# Substitutions in a minibinder against a Paludibacter DUF4974 domain-containing protein

Target sequence: MNYRKWTLTFFFITTFTVAQSQNIGKTKLEWNYNGTLDNVLKAIGDDYNIHFVYDSLQLQNINVTYYAFEENTLSRLFDEWKNQWNLFSYVEKDRTVLITNKPLTHNERKERITELTKK

Starting binder: QSEELQKALKKFQMAQQALQFLEQQLRQNPGMSGQQRKALESLIERARKYLPKVEKEYEKVKRQA

All structures and binding effects here are computed predictions, not measurements.

## K7N and A47E

Binder Lys7, in helix 1, rests against target Trp31, and Ala47, in helix 2, against target Phe69. Judged against the parent (the best design so far), this mutant's predicted hold is far looser. It has no reliable pose. A carboxylate may suit Phe69's ring poorly, but either substitution could be responsible.

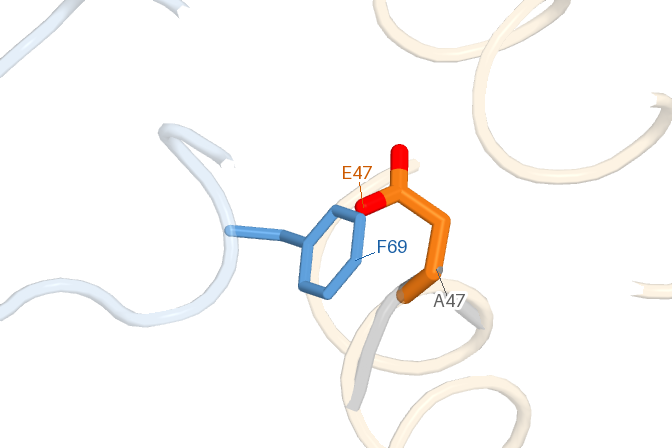
A47E overlaid on the parent's pose near Phe69, with the old side chain gray, the new one orange and target residues blue. Each close-up shows one of several predicted models, with close polar atoms joined by dashes; the text goes by what most predictions agree on, which may be fewer bonds.

## L22Q and K53V

Binder Leu22 contacts target Phe69, while Lys53 forms a salt bridge with target Glu71. The pair greatly weakens predicted binding. Plausibly, glutamine makes a hydrophobic contact too polar, and valine cannot pair with an acid.

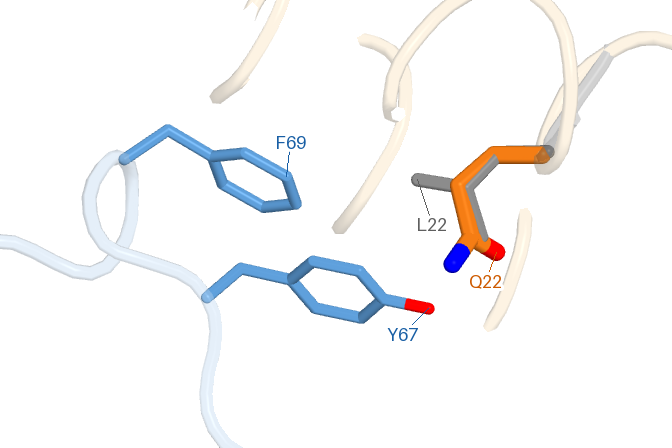
L22Q overlaid near target Tyr67 and Phe69.

## K11L and Y50R

Binder Lys11 touches target Glu30 and Trp31, salt-bridging the former, and Tyr50 lies across target Ala68, Phe69 and Glu71. With both replaced, the binder appears to underperform the parent badly in the model. Losing an ion pair, a broad aromatic surface or both could explain it.

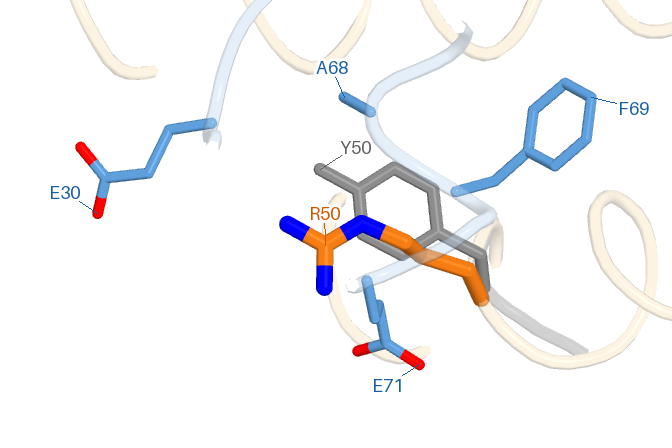
Y50R overlaid near target Glu30, Ala68, Phe69 and Glu71.

## R46Y and Y50K

Binder Arg46 contacts target Phe69 and Glu70 and hydrogen-bonds to the Glu70 backbone, a helical turn from Tyr50. This mutant's computed grip is much looser than the parent's. Apparently a ring at 46 cannot make up for removing the one at 50, or does harm itself.

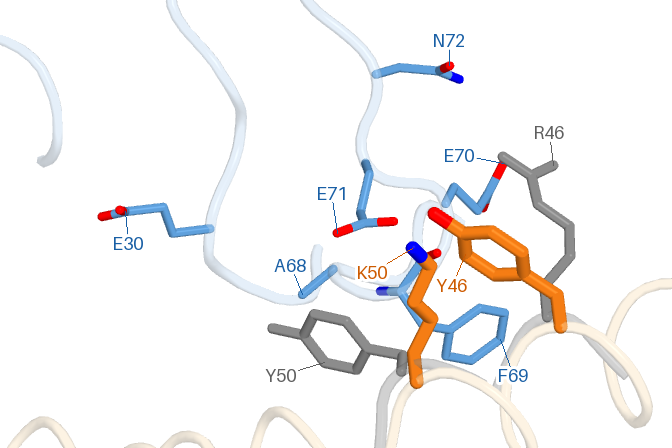
R46Y and Y50K overlaid near target Glu30 and Ala68 through Asn72.

## Y50E

Only binder Tyr50 changes, the residue spanning target Ala68, Phe69 and Glu71. Y50E sharply weakens predicted binding. No dependable pose emerges, and here one substitution is accountable. Glutamate probably sacrifices ring packing while bringing negative charge close to Glu71.

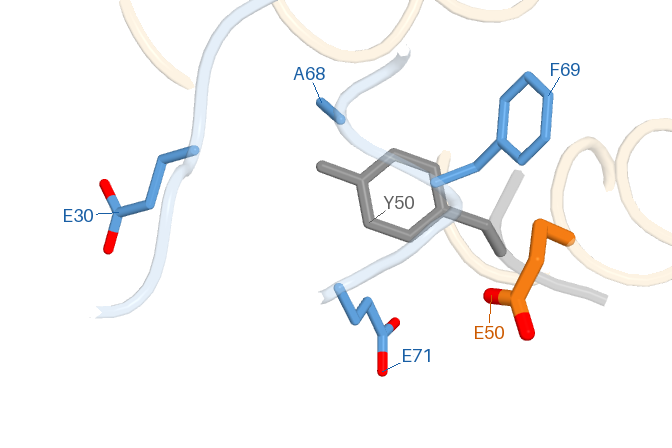
Y50E near target Glu30, Ala68, Phe69 and Glu71.

## A18L and L22S

On helix 1, binder Ala18 meets target Tyr67 and Leu22 meets target Phe69. The mutant is predicted to fall far short of the parent. Leucine might crowd Tyr67, while small, polar serine might leave Phe69 uncovered.

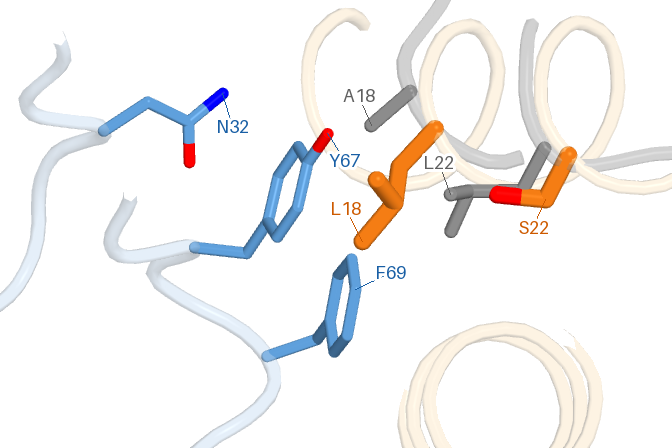
A18L and L22S overlaid near target Asn32, Tyr67 and Phe69.

## K7D and R46K

Binder Lys7 leans on target Trp31, and Arg46 engages target Phe69 and Glu70. Compared with the parent, the mutant's predicted hold is firmer, and both substitutions carry forward. Asp7 still touches Trp31, while Lys46 keeps Phe69 but loses Glu70, including the backbone hydrogen bond. These contacts do not explain the gain, and neither substitution can be credited alone.

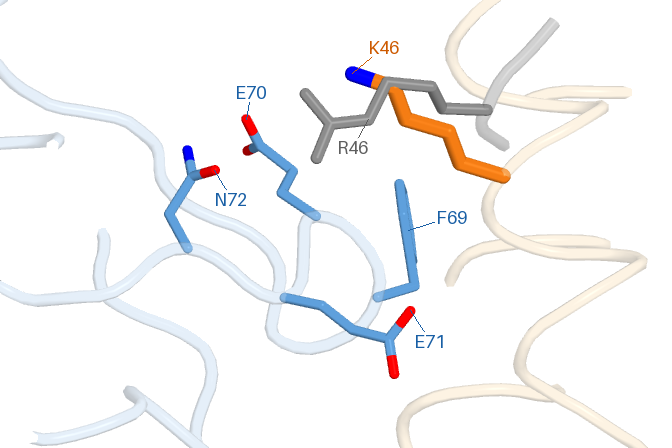
R46K near target Phe69, Glu70, Glu71 and Asn72.

## K11L and A47L

Binder Lys11 supplies the salt bridge to target Glu30, and Ala47 sits against target Phe69. Together, the substitutions severely weaken modelled binding. Added hydrophobicity evidently is not enough: leucine cannot pair with Glu30 and may be too bulky at 47.

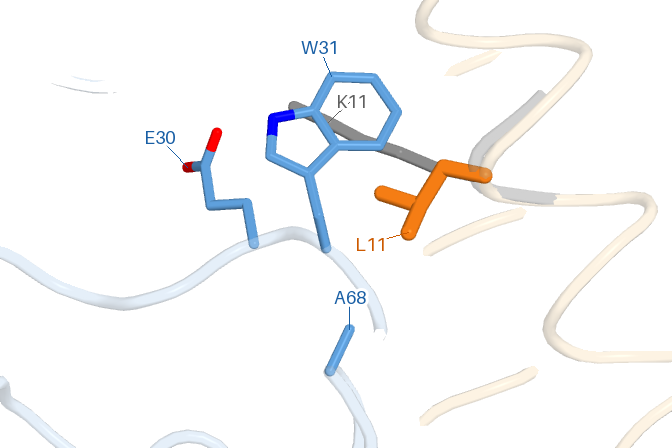
K11L overlaid near target Glu30, Trp31 and Ala68.

## A47K and Y50W

Binder Ala47 and Tyr50 both touch target Phe69, with Tyr50 also reaching Ala68 and Glu71. With these substitutions in place, the binder is expected to trail the parent by a wide margin. Position 50 stays aromatic, but enlarging two neighbors may overfill the space around Phe69.

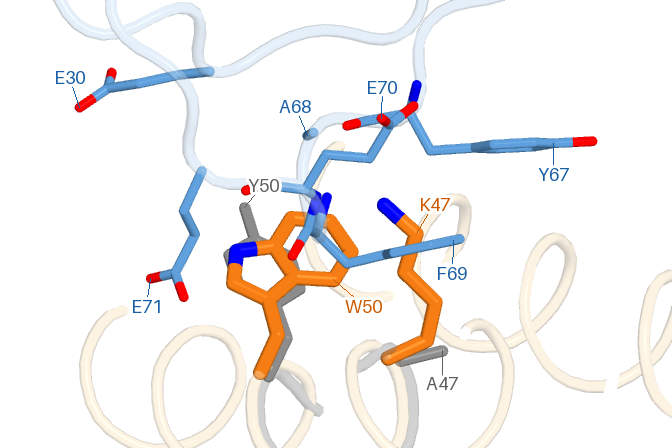
Y50W and A47K overlaid near target Glu30 and Tyr67 through Glu71.

## L22V and L43I

Binder Leu22 and Leu43 contact target Phe69 from different helices. Next to the parent, this mutant's predicted hold is far looser. Both replacements remain hydrophobic, so shape may matter: they branch close to the backbone and favor helices less than leucine does.

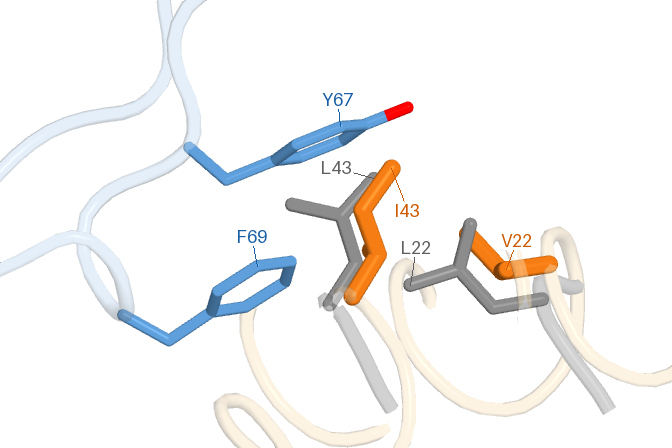
L43I and L22V near target Tyr67 and Phe69.

## L22Y and A47R

Binder Leu22 and Ala47 both border target Phe69. The pair greatly weakens computed binding. No trustworthy pose is found, though two larger side chains could plausibly block the ring's approach.

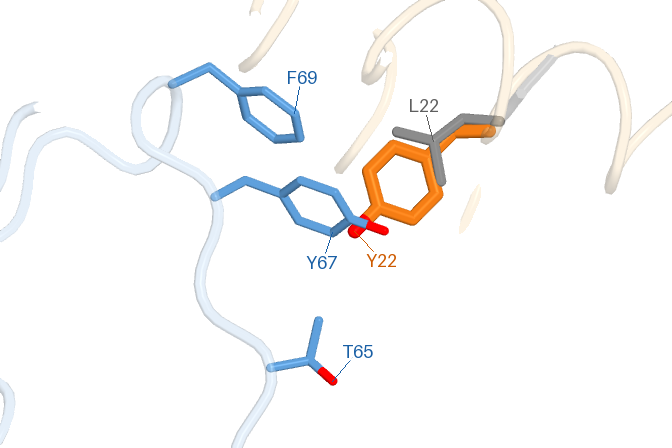
L22Y overlaid near target Thr65, Tyr67 and Phe69.

## A18R and L43R

In the current parent, binder Ala18 touches target Tyr67 and Phe69, and Leu43 touches Phe69. With two arginines in place, the binder appears to do much worse than the parent in the prediction. Arginine may not fit where alanine sat, although its effect cannot be separated from that at 43.

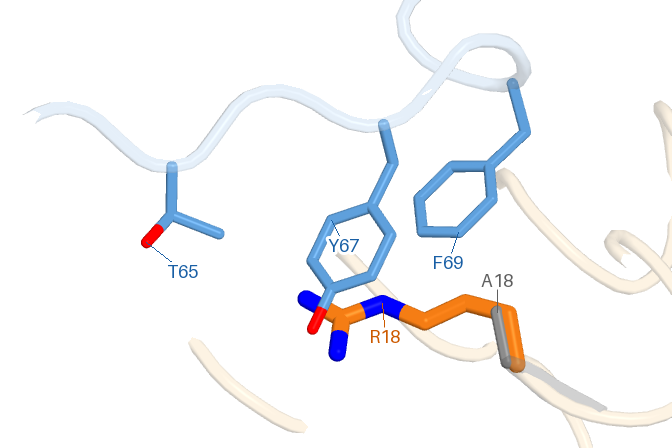
A18R overlaid near target Thr65, Tyr67 and Phe69.

## L43K

Binder Leu43, against target Phe69, now changes alone. Judged against the parent, the mutant's predicted hold is firmer, so L43K is kept. Lys43 retains the Phe69 contact, and binder Lys46 gains a salt bridge with target Glu70. Lysine's hydrocarbon stem can probably stand in for leucine while its charge suits the nearby acids. Charge alone is no guarantee, given the mutant carrying Arg43 and Arg18.

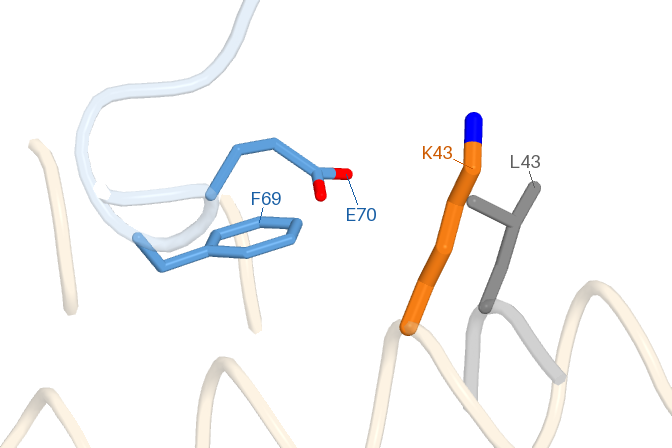
L43K near target Phe69 and Glu70.

## Q1W

Binder Gln1, at the N-terminus, makes no lasting contact with the target. Q1W leaves predicted binding essentially unchanged and is not kept. Tryptophan finds no stable partner either, which likely explains the lack of effect.

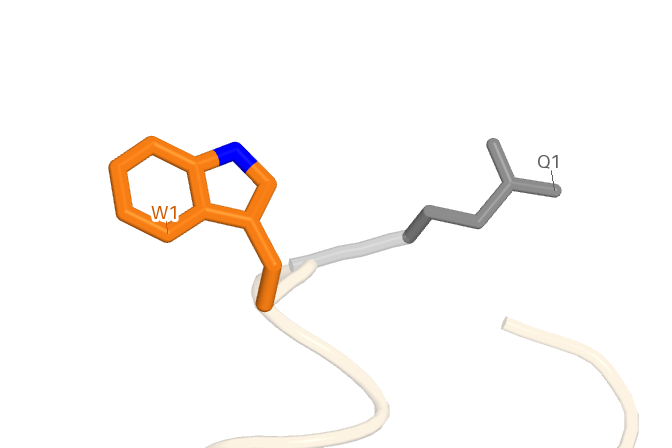
Q1W, with the parent overlaid on the mutant's pose and no target residue close enough to draw.

## M14N and A65Q

Binder Met14, in helix 1, now contacts target Asn32, while the C-terminal Ala65 has no consistent target contact. With both substitutions, the binder is predicted to outbind the parent, and both carry forward. Asn14 only grazes target Trp31 and Asn32, and Gln65 stays off the interface. A smaller polar residue may suit this target loop, but the contacts give no clear explanation, and neither substitution is tested alone.

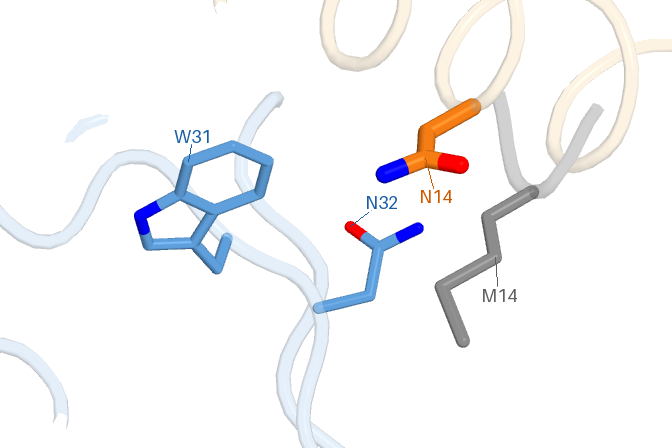
M14N near target Trp31 and Asn32.

## F12W and K38A

Neither binder Phe12, in helix 1, nor Lys38, in helix 2, regularly touches the target. The mutant's modelled hold is neither noticeably firmer nor looser, so the parent stays. Both replacements also remain outside the interface, presumably why they matter little.

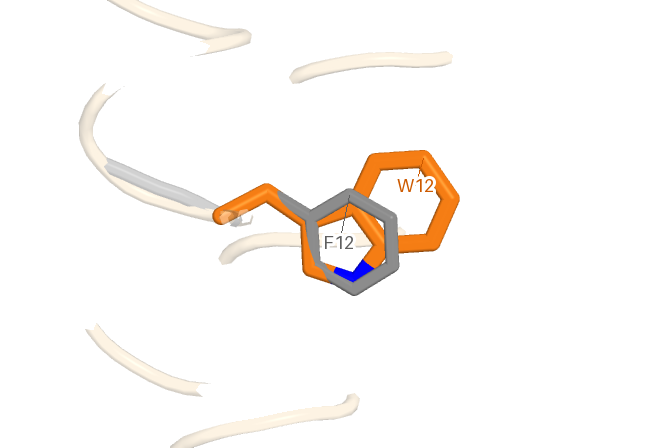
F12W, with no target residue close enough to draw.

## Q6E and R48K

Binder Gln6 and Arg48, one on each helix, lack persistent target contacts. The pair leaves predicted binding about the same and is not adopted. Glu6 and Lys48 gain no steady partners, so the added negative charge probably has little to act on.

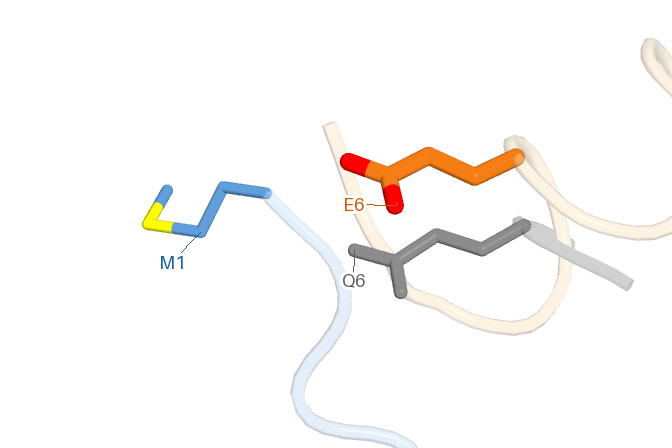
Q6E near target Met1.

## K43P and Y50F

Binder Lys43 touches target Phe69, and Tyr50 covers target Ala68, Phe69 and Glu71. With these substitutions, the binder is predicted to underperform the parent heavily. Proline probably disrupts helix 2, so this says little about whether Tyr50 needs its hydroxyl.

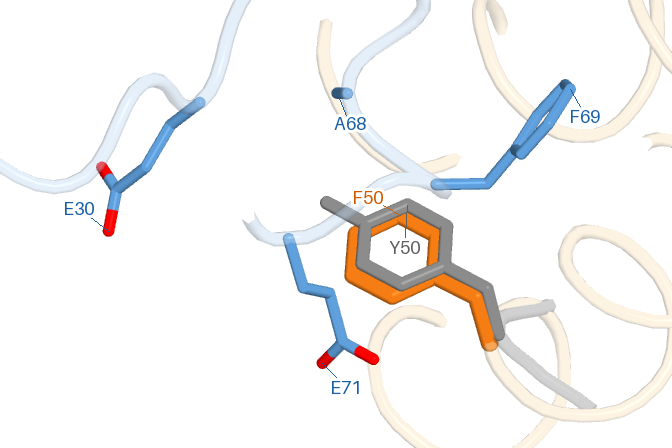
Y50F overlaid near target Glu30, Ala68, Phe69 and Glu71.

## What this target wants from a binder

The best design carries K7D, M14N, L43K, R46K and A65Q. It has a confidently modelled interface and is predicted to bind far better than the starting binder.

Final binder: QSEELQDALKKFQNAQQALQFLEQQLRQNPGMSGQQRKALESKIEKARKYLPKVEKEYEKVKRQQ

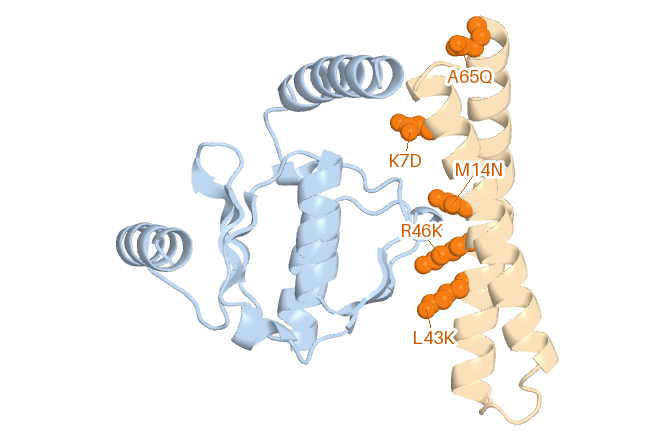
The final complex, with the target pale blue, the binder pale orange and side chains differing from the start as orange spheres.

The predictions favor a close fit around target Phe69, formed by binder Ala18, Leu22, Lys43, Lys46, Ala47 and Tyr50. Keep alanine at 18 and 47 and leucine at 22: every mutant altering them fares far worse, although each carries a second substitution. Keep tyrosine at 50, where glutamate alone is very damaging in the model. Lysine at 43 is the only gain traced to a single substitution.

Around that center, the models favor lysines facing the target's acids, with binder Lys11 paired to Glu30, Lys46 to Glu70 and Lys53 to Glu71. Target Trp31 is covered by binder Asp7, Lys10 and Lys11, and binder position 14 accepts a small polar residue.

The predictions argue against bulk at the alanines, an acid at 50, proline within helix 2 and trading salt-bridging lysines for hydrophobic residues. The substitutions tried at binder positions 1, 6, 12, 38 and 48, which lack steady target contacts, make little predicted difference.